User: The target is the transcriptional regulator TdiR from Hyphomicrobiales, possibly just one domain of it: MGDLRRTIAVVDDDASIRRSVGRLVNAYGFANIEYASAEAFLVRDPAVAIDCLVLDIDLGGISGIELQHRLKEAGVNLPVIFITALEDNRLRTEAEREGCIAYLRKPFAGSVLIAAIKKALGL
The starting binder is a nanobody: EVQLVESGGGLVQAGGSLRLFCAASGFISRSFLEAWLRQAPGKRREWVALIMRSGKPYYADSVKDRFTISRDNAKNTVSLQMNSLKPEDTAIYFCARIWPGLQLLWGQGTQVTVSS
Where does it sit?

Advisor: On a mostly helical surface, where the target's hydrophobic L42, V43, I62, L71 and A74 lie among the charged E39, E66, R70 and E73. All three nanobody CDRs and some framework residues make contact. Numbering is sequential along each chain, not an antibody scheme. Every structure and outcome here is computed, not measured. Each variant is compared with the template, the best design so far.

User: What does M52F do?

Advisor: It is predicted to strengthen binding. In CDR2, methionine touches only target R70, whereas phenylalanine also reaches L42 and I62, probably filling that hydrophobic patch better. Binder L102 loses contact with target L71, but M52F joins the template.

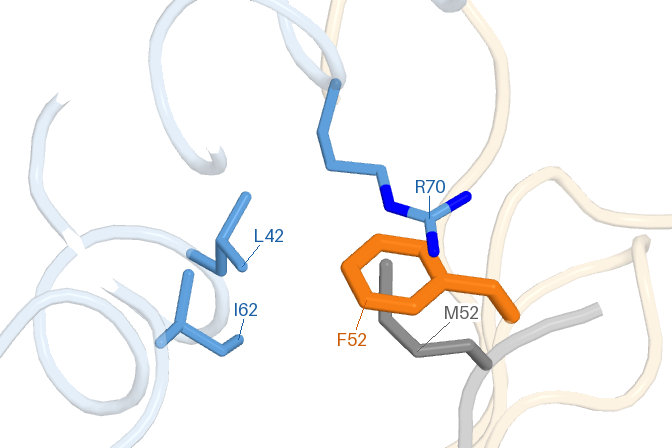
M52F beside target L42, I62 and R70, with the old side chain gray, the new one orange and the target blue. Only one of the repeated predictions is pictured each time, with dashes for its possible hydrogen bonds; the description keeps to bonds found in a majority of the models.

User: And L33S+Y58F?

Advisor: Predicted binding is weaker, with no reliable placement of the binder. In the template, CDR1's L33 rests against target L42, and CDR2's Y58 touches target I62 and hydrogen-bonds to E66. Losing either the hydrophobic side chain or the hydroxyl could be responsible.

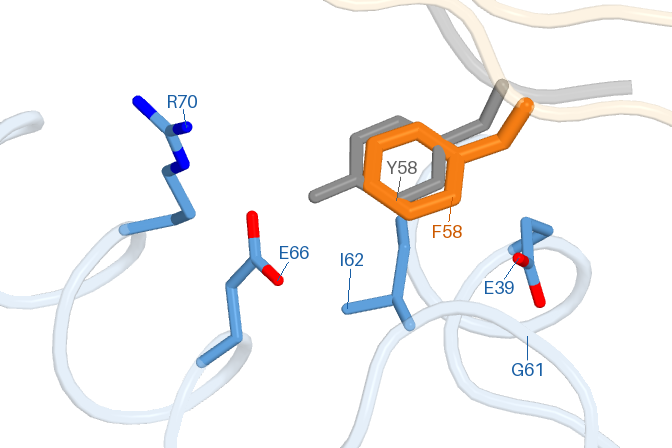
Y58F near target I62 and E66.

User: What about F32N+P100G?

Advisor: The pair is predicted to destabilize the complex severely, leaving the pose uncertain. CDR1's F32 lies against target R70 and A74, and CDR3's P100 also meets A74. Asparagine gives up aromatic surface and glycine may loosen the loop, but their effects can't be separated.

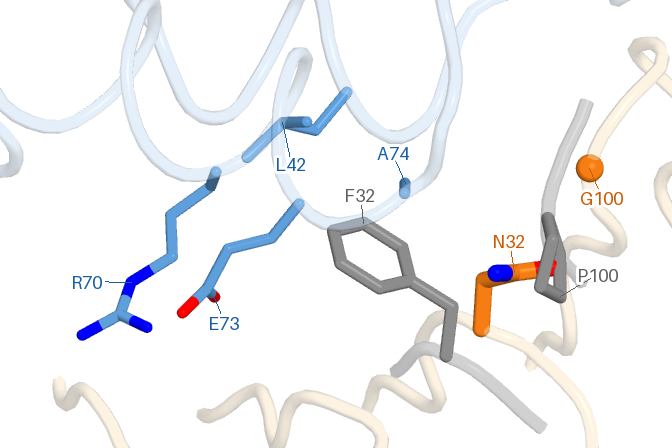
F32N and P100G near target R70, E73 and A74.

User: How does L50Y fare?

Advisor: Predicted binding is much weaker. CDR2's L50 sits against target E39, and with tyrosine there is no dependable pose. The larger, rigid ring probably doesn't fit.

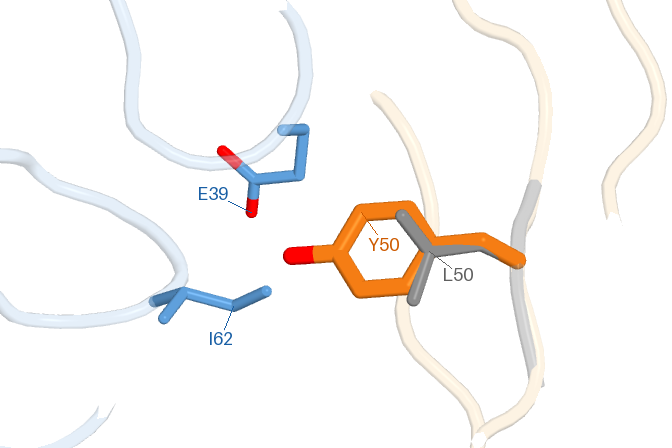
L50Y overlaid on the template's pose, with target E39 and I62.

User: Y58I+G101K?

Advisor: This is predicted to weaken binding sharply, and the binder has no clear position. Isoleucine cannot make Y58's hydrogen bond to target E66. CDR3's G101 forms a backbone-to-backbone hydrogen bond with target A74, in a geometry that may not accommodate lysine.

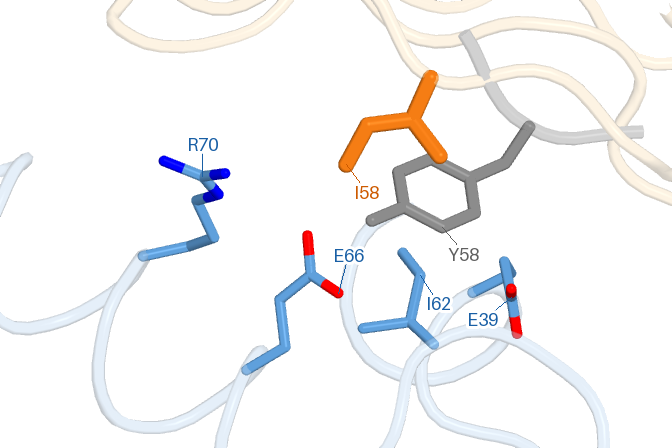
Y58I near target I62 and E66.

User: What happens with L104Y?

Advisor: Predicted binding is essentially unchanged. Like leucine, tyrosine at this CDR3 position touches target V43 and P46. It adds contact with R44, including a hydrogen bond to its backbone, but brings no clear benefit, so the template keeps leucine.

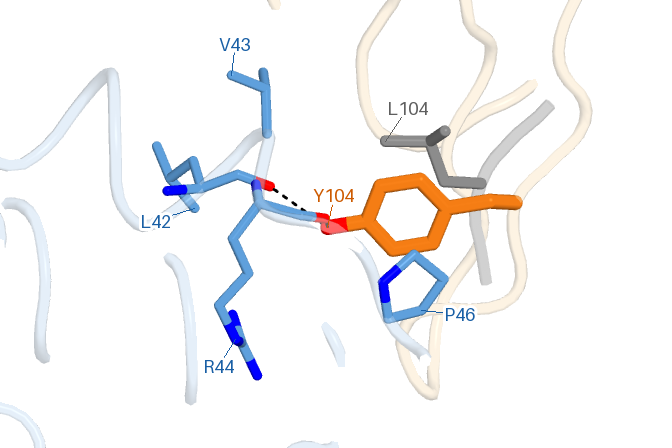
L104Y beside target V43, R44 and P46.

User: And L33F+L104V?

Advisor: Predicted binding stays about level, and the template stands. F33 still meets target L42, while the shorter V104 keeps P46 but loses V43. Binder F32 gains target E73, while binder F52 and I98 lose target L42 and V43, respectively. These shifts may offset one another.

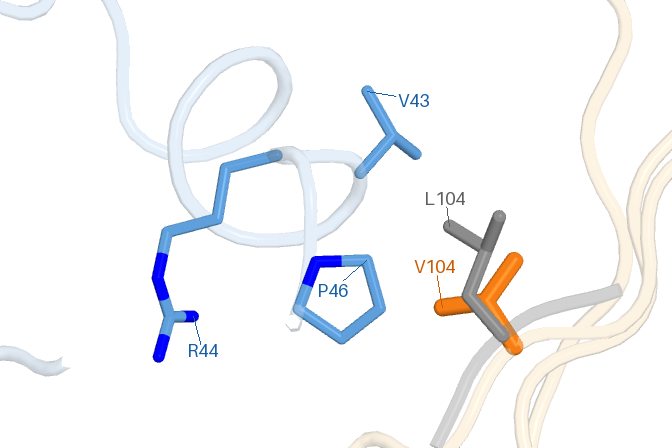
L104V near target V43 and P46.

User: What does Y58G+G101D do?

Advisor: It is predicted to destabilize the complex greatly, with no trustworthy pose. Glycine removes the side chain that meets target I62 and E66, while aspartate puts a charge where the binder's backbone approaches target A74. Either could be costly.

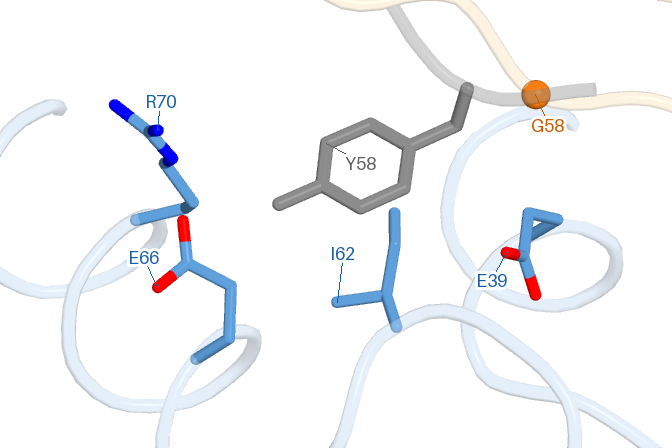
Y58G near target I62 and E66.

User: A35K?

Advisor: Predicted binding is far weaker. CDR1's A35 only grazes target V43, and lysine leaves the binder's placement unresolved. A long, charged side chain probably has no room beside that hydrophobic residue.

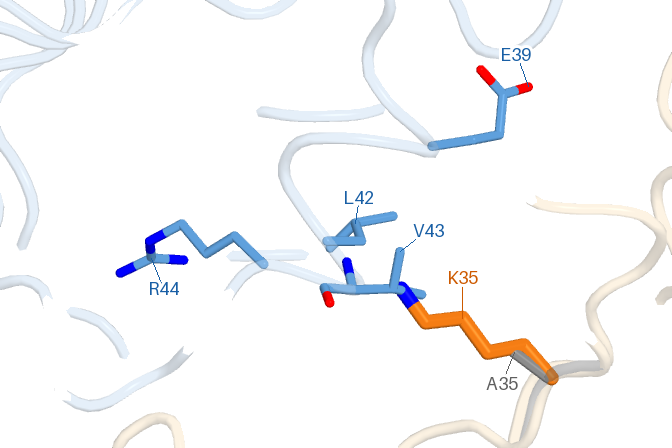
A35K overlaid on the template's pose, with target E39, L42 and V43.

User: How about F32M+L50F?

Advisor: Together they are predicted to weaken binding greatly, and no convincing pose emerges. Methionine replaces the ring against target R70 and A74, while phenylalanine adds bulk beside target E39. The L50Y result suggests crowding at position 50, though F32M may contribute.

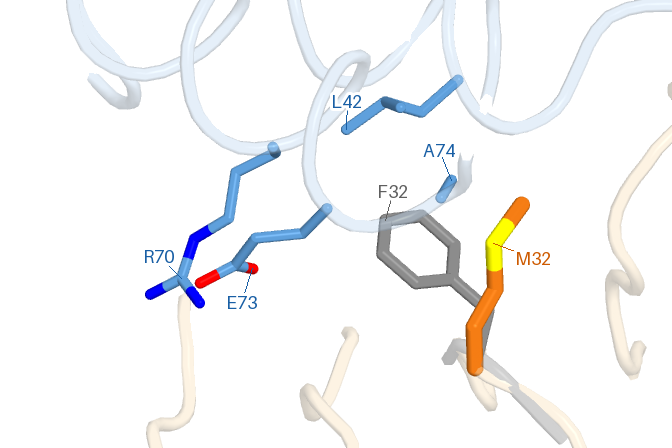
F32M overlaid on the template's pose, with target R70 and A74.

User: And F52G+G101S?

Advisor: Predicted binding is much weaker, and the pose is uncertain. Glycine strips away the ring spanning target L42, I62 and R70, and serine may disturb the backbone bond to target A74. Every replacement of binder G101 so far comes with another mutation, so its own cost is unknown.

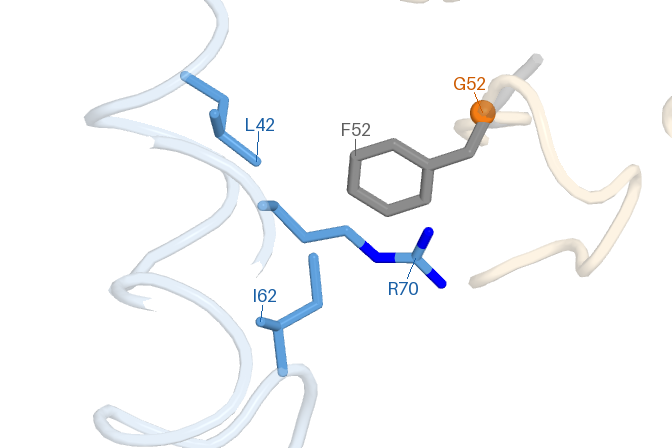
F52G overlaid on the template's pose, with target L42, I62 and R70.

User: What about F32W+S54D?

Advisor: This variant is predicted to stabilize the complex. Tryptophan keeps target R70 and A74 and extends to L42 and L71. In CDR2, S54 only brushes target R70, whereas aspartate forms a salt bridge with it. Broader packing and charge pairing could both help, despite the loss of binder G101's backbone bond. Both mutations enter the template.

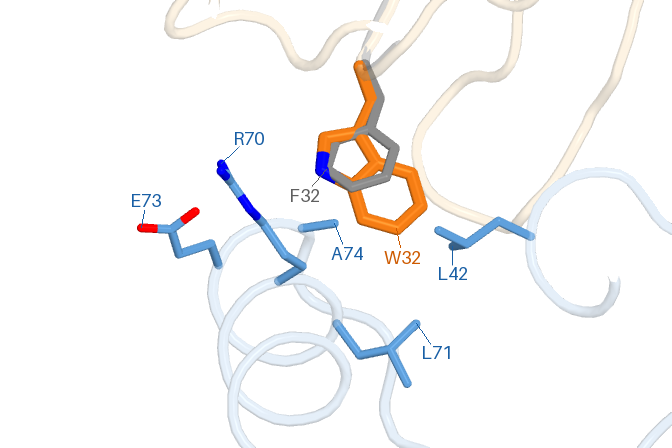
F32W among target L42, R70, L71 and A74.

User: L33V+L104I?

Advisor: Predicted binding is weaker. I104 preserves leucine's contacts with target V43 and P46, but V33 loses L42 and has no consistent partner. That suggests valine is too short there, although the mutation isn't tested alone.

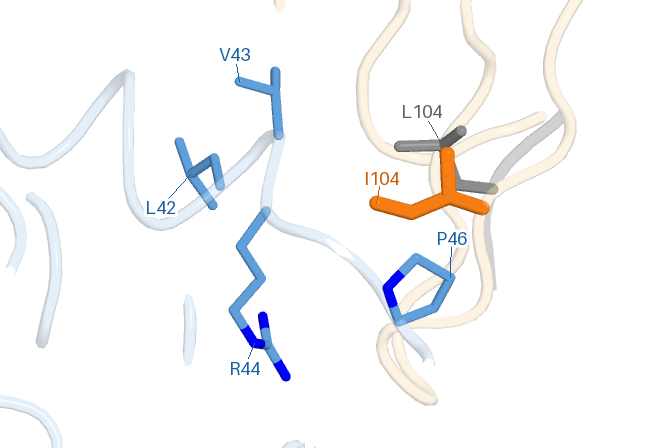
L104I beside target V43 and P46.

User: What does F52Y do?

Advisor: It is predicted to weaken binding substantially. The ring still touches target L42, I62 and R70, but binder K56 loses a salt bridge and Y58 a hydrogen bond, both with target E66, and binder W32 loses target L71. New contacts from binder W47 and Y58 don't compensate. The added hydroxyl may sit poorly in this hydrophobic patch and shift the interface.

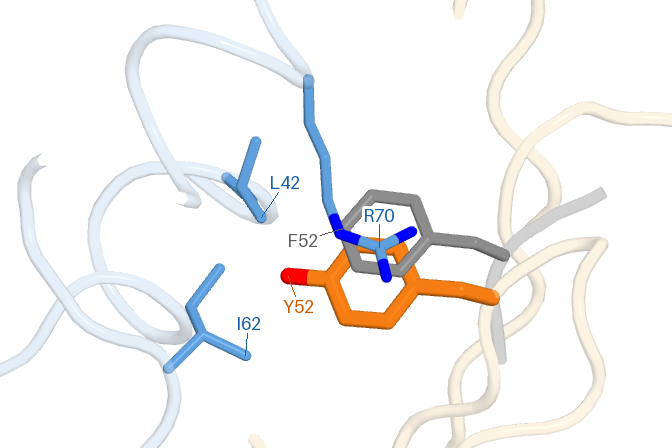
F52Y beside target L42, I62 and R70.

User: And R53K+P57Q?

Advisor: Predicted binding is stronger, and both are carried into the template. Neither CDR2 position touches the target consistently, before or after. Elsewhere, binder W32 gains a hydrogen bond to target E73 but loses L71, binder G101 regains its backbone bond to target A74, and binder K56 loses its salt bridge. The contacts don't clearly explain the gain; a change in loop shape is possible.

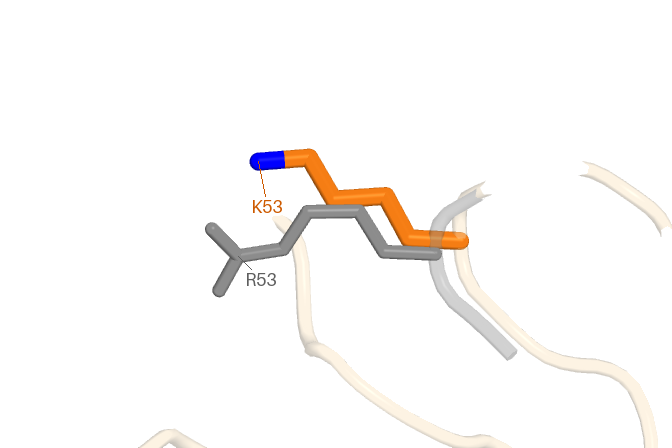
R53K, with no target residue close enough to draw.

User: How does P100R fare?

Advisor: Predicted binding hardly moves. Arginine keeps proline's contact with target A74 and hydrogen-bonds to the backbone of E73, while binder L104 picks up target V43. The additions bring no clear advantage, so proline stays.

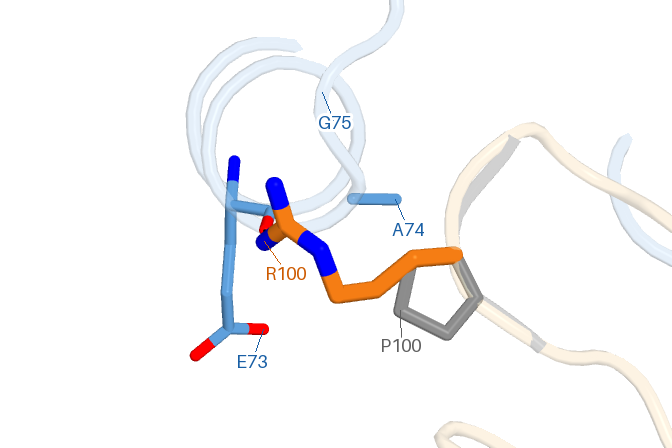
P100R beside target E73 and A74.

User: Which design is best overall, and what does this target want?

Advisor: The best carries F32W+M52F+R53K+S54D+P57Q, with a confidently modelled interface and much stronger predicted binding than the start: EVQLVESGGGLVQAGGSLRLFCAASGFISRSWLEAWLRQAPGKRREWVALIFKDGKQYYADSVKDRFTISRDNAKNTVSLQMNSLKPEDTAIYFCARIWPGLQLLWGQGTQVTVSS

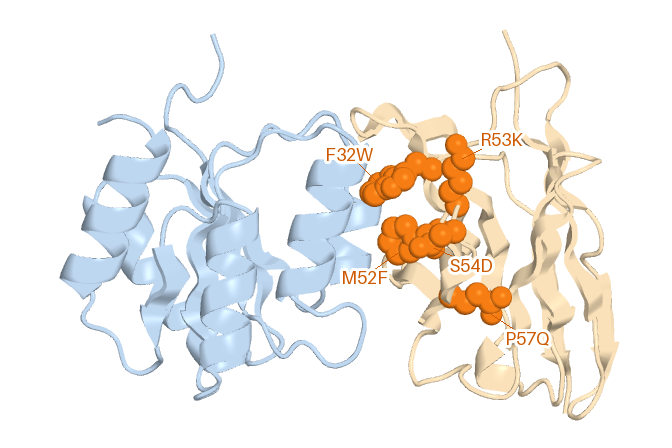
The whole final complex, with the target pale blue, the binder pale orange and the side chains that differ from the start as orange spheres.

The predictions favor aromatic side chains around target L42 and R70: phenylalanine at binder position 52, and tryptophan at 32 together with aspartate at 54, which pairs with R70's charge. They favor keeping binder Y58 for target I62 and E66, G101 for the backbone of target A74, and a sizeable hydrophobic residue at 33 for target L42, though that evidence comes from paired mutations. Binder L37 and I98 cover target V43, and W47 and L50 meet target E39. Binder positions 100 and 104 tolerate some variety.

The predictions argue against tyrosine at 52, an aromatic ring at 50 and lysine at 35, and suggest that extra hydrogen bonds from 100 or 104 add little.